Q: The target is bacterial kynurenine formamidase: MIKDISLSVSPEMIVWPNDPLVKIEQKISIKDGAPCNVSNLEMGVHTGTHIDAPFHFIDDGKKIEELNLDTLIGLCYVVAIESENYIKKEHLSKIDFNKYKRILFKTKNSLFYAEAKFNEKFISLSLEATNFLIENKVELIGIDYLSVEGFNSDGTVHREILKNNLVILEGINLIEIEEGEYELICLPLKLVGTDGSPARAILRNI

The starting nanobody, numbered sequentially along its chain, is: DVQLVESGGGLVQPGGSLRLSCAASESPLSLYLIAWYRQGPGEQRELVAVIFIDDKTGYADSVKGRFTISRDNAKNMVYLLMSNLRPEDTAVYYCNRQRRDPWGQGTQVTVSS

Here is the predicted structure of the unmutated complex.
């Protein structure tokens, strides 16, 4: 069974404050007498379900087309976090890091997608939890909001993750996903030279 | 703006069931994320349940397992089936497109012994 954990992309979707808005415009249409339907899409590369490349925070870092595809497909663990503000180091103790190198965090954030405006108090990684994941050789970190890092933070969480070559998957919706193991597939568009890309993220039962 | 009309409320005993309806006059509800909210006496409106554009559903912890949100695109309706009702579920219930639209009149649900 395939479970789609991607956000719908629409002009009304939430975006990070001051990021590019989504525009979808049908350029020609069959209803207007054209032989086909063709649409334009304008959106930021960090909008909706997306992957960050090291270049996002590291100026000489890898760009999105340079990511290792083997990291983007494989066994993952979805961990349910019962917290009001931070994913803390103690929340990670139940994870078998010898088995799982791709960790997806299910939090109350998934319900925040029901809001029309960006929630500045979304649940994010603490620096201590971040360092713990890096120390345990995690290769991919995913979260069910638009950022792994708190709204008022200084970018340190992103920089620590990306300089250690971990993949960041943001903007997933885990509302119907139970804690446990799955196969993750989260392939970005092969955009040349960018700091991130939209992706279609899915889970398969094992 | 999308104009939404709530209905189906009433007086019910604890343990009972009700189905609330959310109707739109002119806009296809299938294009939108629709959520149910409730407001008890002296309380803020709180999210109860959500149905996403792709039909994923989510629930507040207080109603999970007891309430079910659904959509019928042919009838252009969104429903909230409430089962095993408790006195604390007493509230005015509203449906809305993510708090984007003016609130309707709502529909009163009263659970009393």
């Amino acid at each position: 069974m395939i479970k789609d954990i991607s956000l719908s992309v629409s002009p009304e979707m939430i975006v990070w404050p001051n990021d590019p808005l989504v525009k979808i415009e049908q350029k020609i249409s069959i209803k207007d007498g054209a032989p086909c339907n063709v649409s334009n899409l304008e959106m930021g590369v960090h909008t909706g379900t997306h992957i960050d490349a090291p270049f996002h925070f590291i100026d000489d870092g890898k760009k999105i087309e340079e990511l290792n595809l083997d990291t983007l497909i494989g066994l993952c663990y979805v961990v349910a976090i019962e917290s009001e503000n931070y994913i803390k180091k103690e929340h990670l103790s139940k994870i078998d890091f010898n088995k799982y190198k791709r960790i997806l965090f299910k939090t109350k954030n998934s319900l925040f997608y029901a809001e029309a405006k960006f929630n500045e108090k979304f649940i994010s990684l603490s620096l201590e939890a971040t360092n713990f994941l890096i120390e345990n050789k995690v290769e991919l970190i995913g979260i069910d909001y638009l950022s792994v890092e708190g709204f008022n933070s200084d970018g340190t969480v992103h920089r620590e993750i990306l300089k250690n070559n971990l993949v960041i998957l943001e903007g997933i919706n885990l509302i119907e996903i139970e804690e446990g193991e799955y196969e993750l597939i989260c392939l970005p568009l092969k955009l040349v030279g960018t700091d991130g890309s939209p992706a279609r993220a899915i889970l398969r039962n094992i | 703006d999308v104009q939404l009309v709530e209905s189906g409320g009433g007086l019910v005993q604890p343990g009972g069931s009700l189905r609330l309806s959310c109707a739109a006059s002119e806009s296809p509800l299938s294009l939108y994320l629709i959520a149910w909210y409730r407001q008890g006496p002296g309380e803020q409106r709180e999210l109860v349940a959500v149905i996403f554009i792709d039909d994923k559903t989510g629930y507040a912890d207080s109603v999970k397992g007891r309430f079910t949100i659904s959509r019928d695109n042919a009838k252009n309706m969104v429903y909230l089936l409430m089962s095993n009702l408790r006195p604390e579920d007493t509230a005015v219930y509203y449906c809305n497109r993510q708090r984007r639209d003016p609130w309707g009149q709502g529909t009163q649900v009263t659970v009393s012994s």

A: All structures and binding outcomes discussed here come from computation, and none is a measurement.

Q: In what direction, if any, would Y59W move predicted binding to the target?

A: No direction; it stays about where it is. The CDR2 tyrosine only grazes the target's L111, and the larger tryptophan does the same, so the extra ring surface seems to go unused. The starting design remains the reference.

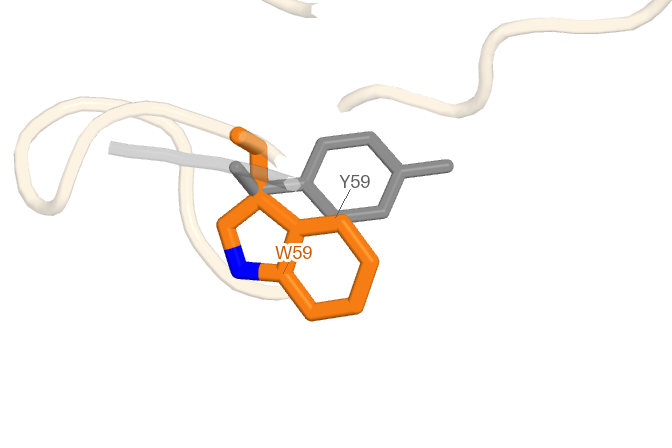
Close-up of Y59W with the old side chain gray and the new one orange; target residues, blue in these views, are too distant to be drawn here. Throughout, dashed lines are the polar contacts of just the one model drawn; the text goes by what most predictions agree on, which may be fewer bonds.

Q: Does V50R hurt the nanobody's predicted binding?

A: Yes, it hurts badly. In CDR2, V50 rests against the target's A114, a small hydrophobic contact. With arginine, the model finds no convincing placement for the nanobody. A long, charged side chain probably cannot fit where valine meets a methyl group, so valine stays.

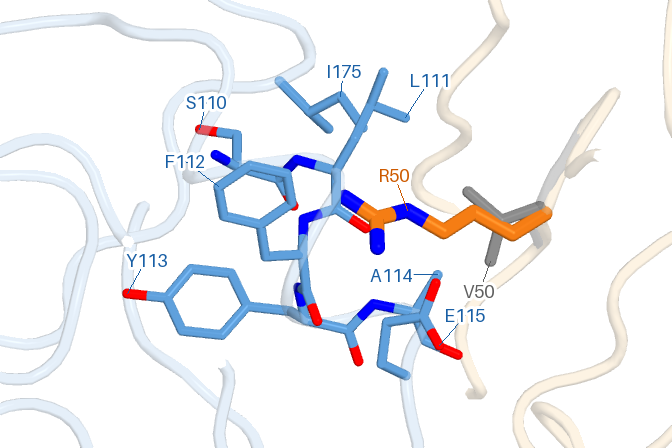
V50R, laid onto the earlier design's pose, with target residues S110 through E115 and I175.

Q: Is the nanobody expected to bind better with F52L+R100I?

A: No, far worse. F52 in CDR2 lies against the target's Y113 and I175, while R100 in CDR3 hydrogen-bonds to the backbone of the target's E12 and leans on E12 and A116. The variant has no reliable pose. Leucine gives up the aromatic ring and isoleucine the hydrogen-bonding side chain, and either loss could be responsible. Neither mutation is kept.

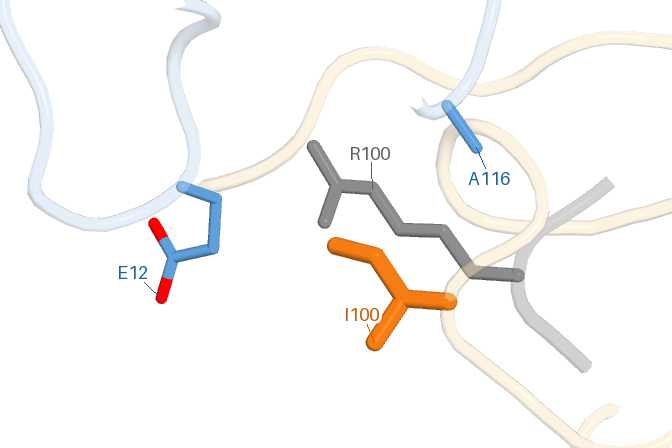
R100I with target residues E12 and A116.

Q: Does the Q98L+R100W variant lose predicted affinity?

A: Yes, a great deal. Q98 in CDR3 lies along the target's A114, E115 and A116. Its side chain hydrogen-bonds to the backbone of Y113 and E115, and its own backbone bonds to that of A116. Leucine cannot make those side-chain bonds, and tryptophan replaces the flexible, positive R100 beside the target's E12 with a rigid ring. The variant's position is uncertain and the two effects cannot be separated. The reference stands.

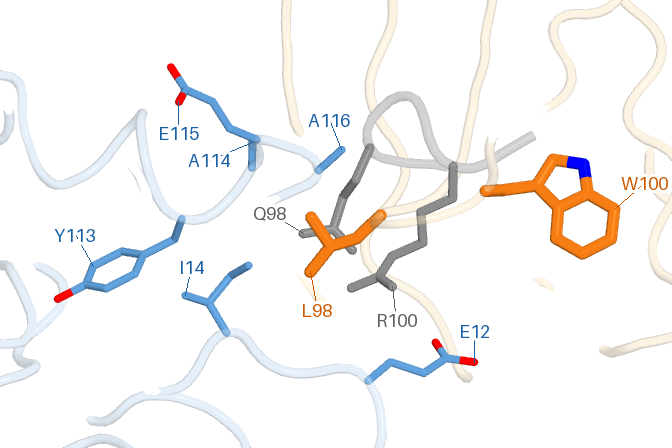
Q98L+R100W with target residues E12, I14 and Y113 through A116.

Q: True or false: in the next round, D54Y+D55K is predicted to bind less tightly than the reference.

A: True, much less tightly. These CDR2 aspartates make only glancing contact, D54 with the target's S6 and D55 with its E176. A lysine near that glutamate might look attractive, yet no dependable binding mode emerges. Such light contacts don't explain the loss, and both aspartates stay.

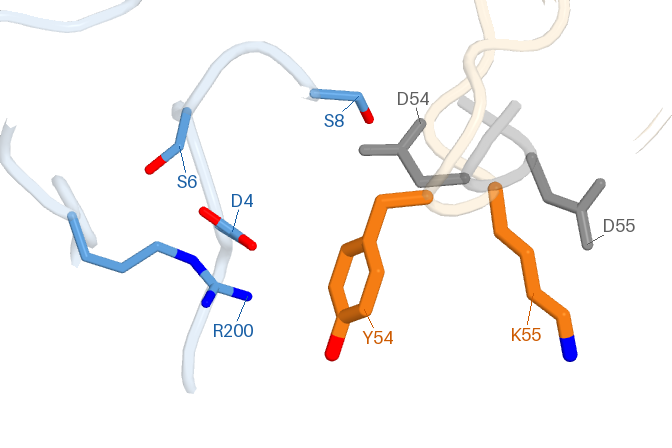
D54Y+D55K with target residues D4, S6, S8 and R200.

Q: Which way, if at all, would D54N move predicted binding?

A: Sharply downward. Asparagine is nearly the same size as aspartate but neutral, and that change is enough to leave the model unsure where the nanobody sits. Since D54 only brushes the target's S6, its carboxylate may matter indirectly, perhaps by shaping CDR2. The mutation is dropped.

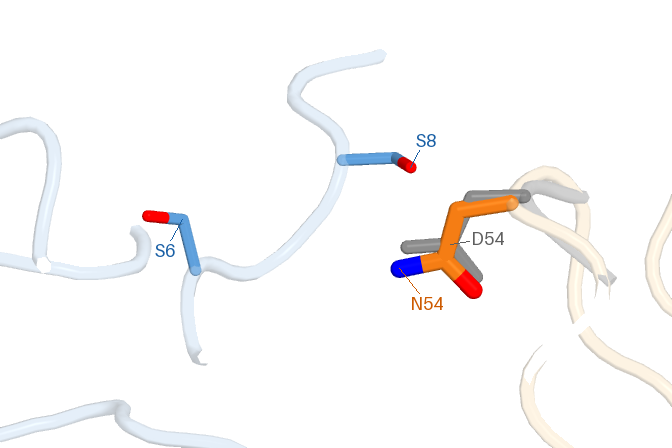
D54N, laid onto the earlier design's pose, with target residues S6 and S8.

Q: Does T57I+Q98R hurt binding in the model?

A: Yes, it hurts. T57 in CDR2 hydrogen-bonds through its backbone to the target's E176, which isoleucine could in principle also do. Arginine at nanobody position 98 could complement the target's E115, but may be too long to reproduce glutamine's bonds to the target backbone. With no trustworthy pose and both mutations made together, the cause stays open. The reference is unchanged.

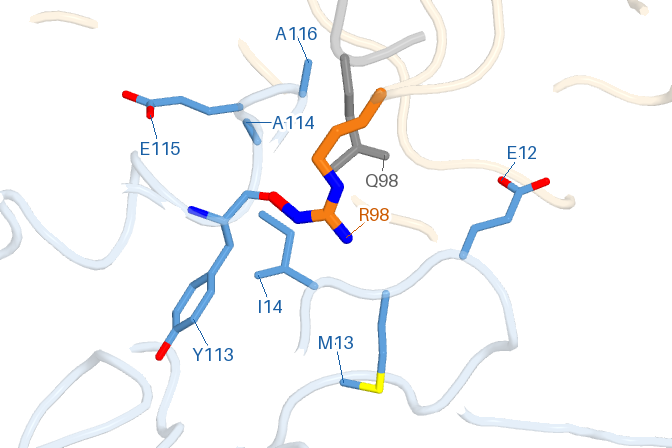
Q98R with target residues E12 through I14 and Y113 through A116.

Q: Is the nanobody predicted to bind better with D54E?

A: No, much worse. Glutamate keeps the charge and adds one methylene, yet the variant has no settled position on the target. Together with D54N, this suggests that the position needs both aspartate's charge and its short reach, though the faint contact with the target's S6 doesn't show why. D54 stays.

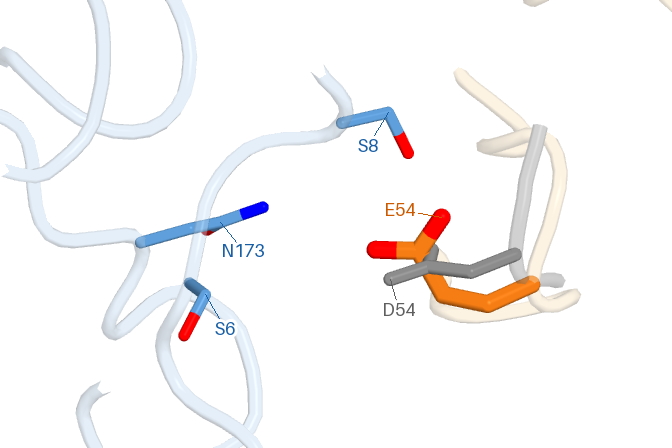
D54E with target residues S6, S8 and N173.

Q: Does the F52Y+I53H variant lose computed affinity?

A: Yes, heavily. Tyrosine adds a hydroxyl to the ring that meets the target's Y113 and I175, and histidine puts a polar ring where the neighboring CDR2 isoleucine skims the target's S8. The model cannot place this variant with confidence. Either mutation might crowd the interface, and neither is carried forward.

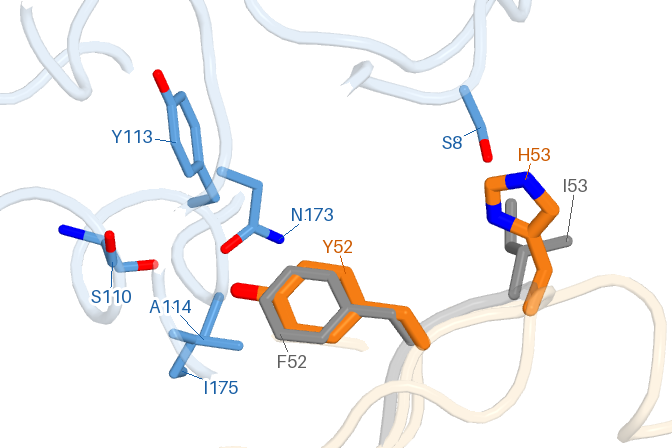
F52Y+I53H, laid onto the earlier design's pose, with target residues S8, S110, Y113, A114, N173 and I175.

Q: True or false: the L33I variant is expected to bind less tightly than the reference.

A: False; it is expected to bind more tightly. L33 in CDR1 presses against the target's A114, whereas isoleucine touches Y113 and A114 only lightly. Meanwhile the nanobody's I53 settles against the target's S8. Branching closer to the backbone may let the neighboring loop seat better, so the benefit could be indirect. This variant becomes the reference.

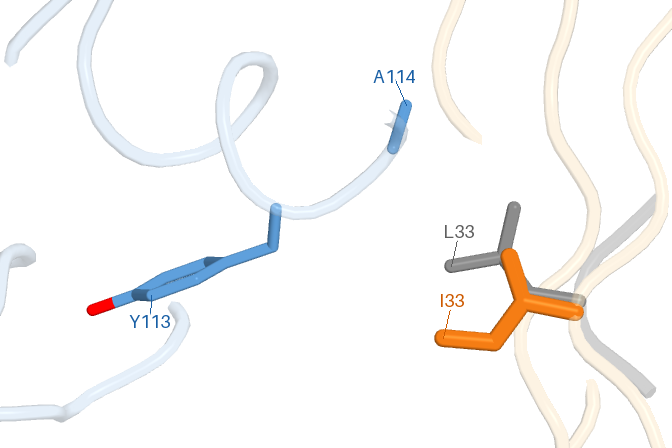
L33I with target residues Y113 and A114.

Q: In what direction, if any, would I53D move predicted binding?

A: Upward. Isoleucine can only lie against the target's S8, while aspartate forms a hydrogen bond with it. The nanobody's F52 loses its contact with the target's I175, but giving the serine a polar partner apparently outweighs that. The reference now carries L33I+I53D.

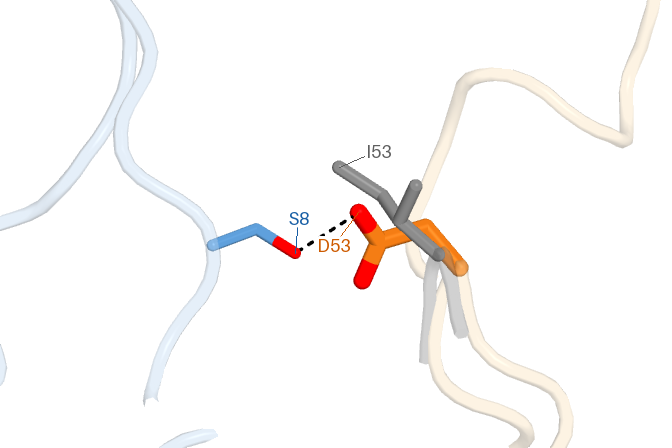
I53D with target residue S8.

Q: Does F52V+D55E hurt predicted binding?

A: Yes, severely. Valine is probably too short to replace F52's ring against the target's Y113. Glutamate at nanobody position 55 could also push negative charge closer to the target's E176, which aspartate only grazes. No credible pose remains to help distinguish these explanations, and the reference holds.

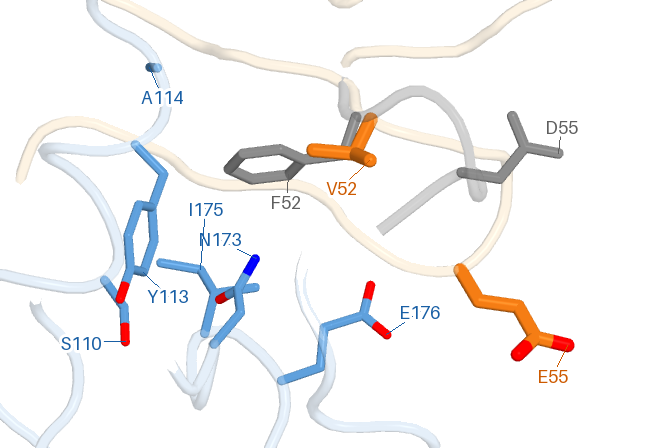
F52V+D55E, laid onto the earlier design's pose, with target residues S110, Y113, A114, N173, I175 and E176.

Q: Does the model have the nanobody binding better with D55G+R99G?

A: Yes, better. Position 55 stays in marginal contact with the target's E176, now without a like charge. R99 in CDR3 forms a salt bridge with the target's E115 in the starting design, but has no stable partner in the current reference, and glycine has none either.

The contacts shift elsewhere. The nanobody's framework Y37 now lies against the target's E115 and hydrogen-bonds to it, and F52 reaches the target's A114. In exchange, Q98 loses its bond to the backbone of the target's Y113, and R100 lets go of the target's E12. The glycines may allow the loops to resettle, though neither can be credited alone. Both join the reference.

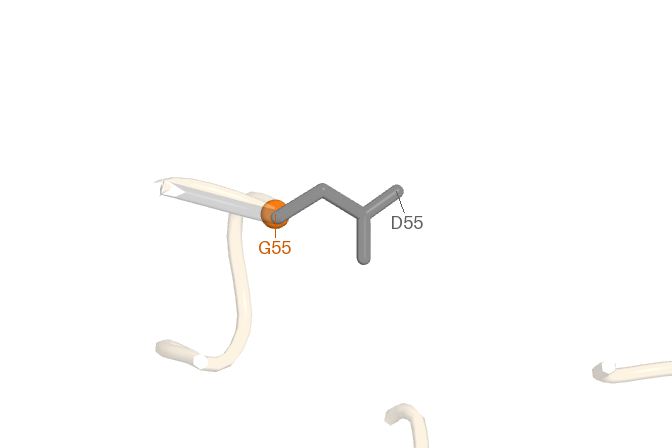
Close-up of D55G, with no target residue near enough to be drawn.

Q: Does the F52Y+G55L variant lose affinity in the prediction?

A: Yes, a lot. Tyrosine keeps the contact with the target's Y113 and adds a hydrogen bond to the backbone of S110, but gives up A114. Leucine, like glycine, scarcely reaches the target's E176. The hydroxyl may displace the ring, or leucine may strain a loop shape that glycine allows. The new hydrogen bond doesn't rescue the pair, and neither is kept.

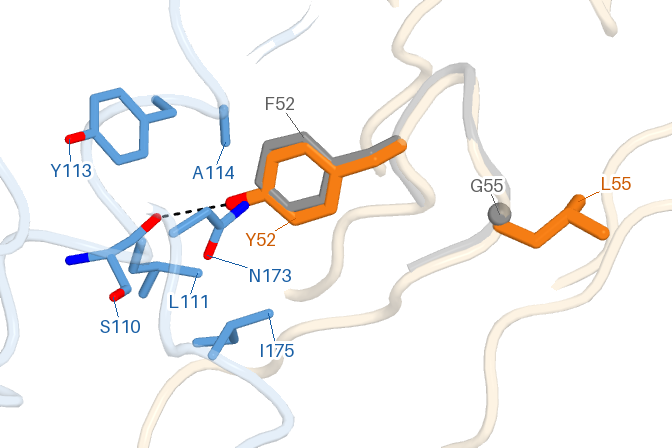
F52Y+G55L with target residues S110, L111, Y113, A114, N173 and I175.

Q: True or false: V50F+Q98E is predicted to bind less tightly than the reference.

A: True, by a wide margin. Phenylalanine brings a large ring to the spot where valine meets the target's A114. Glutamate puts a negative charge where glutamine runs along the target's A114, E115 and A116. Crowding and repulsion from E115 are both plausible, but the variant has no well-defined pose. The reference stays as it is.

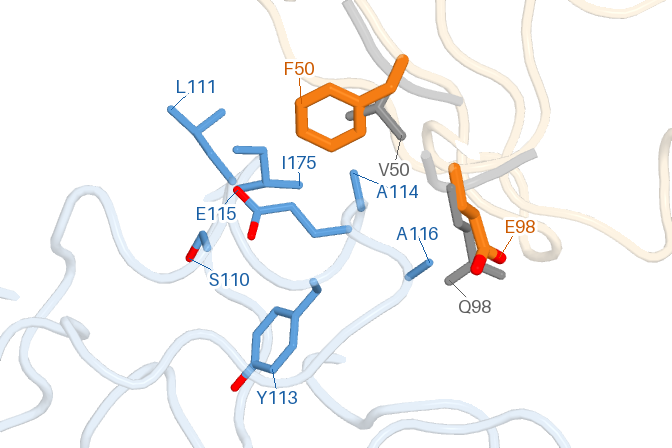
V50F+Q98E with target residues S110, L111, Y113 through A116 and I175.

Q: Which design comes out best overall?

A: The one carrying L33I+I53D+D55G+R99G. It is predicted to bind far better than the starting nanobody, with moderate confidence in the modelled interface. Its sequence is: DVQLVESGGGLVQPGGSLRLSCAASESPLSLYIIAWYRQGPGEQRELVAVIFDDGKTGYADSVKGRFTISRDNAKNMVYLLMSNLRPEDTAVYYCNRQGRDPWGQGTQVTVSS

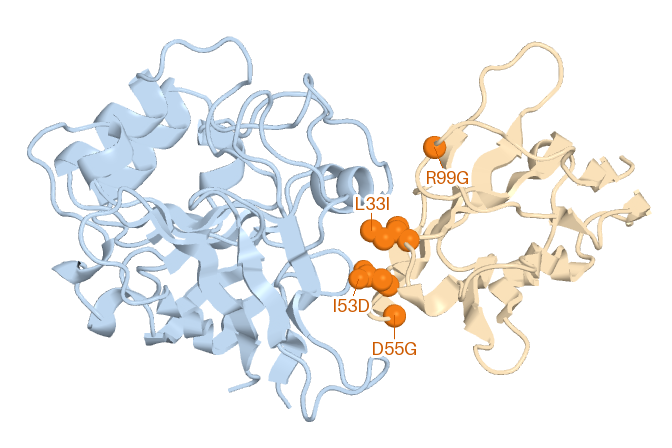
The whole final complex, with the target pale blue, the nanobody pale orange and side chains that differ from the start as orange spheres.

Q: What does this target want from a binder?

A: The predictions favor a close hydrophobic fit around the target's A114, supplied by the nanobody's I33, L47, V50 and F52, with L47 also covering the target's L111 and F52 its Y113. Beside that patch, they favor a neutral, polar Q98 along the target's A114 through A116, with Y37 bonding to E115 and R100 resting on A116.

Polar partners complete the modelled interface. The nanobody's D53 hydrogen-bonds to the target's S8, and R97 forms a salt bridge with E12. K56 bonds to the backbone of the target's D4 while lying against I175 and E176, and T57's backbone bonds to E176. Glycines at nanobody positions 55 and 99 are favored as a pair. The framework's D61 sits near the target's E82, a possible repulsion that remains untested.

The predictions argue most directly against arginine at nanobody position 50 and against replacing D54, even with its closest chemical relatives. Every variant that changes F52 or Q98 also fares worse, although always alongside another mutation, so keeping both is the cautious choice.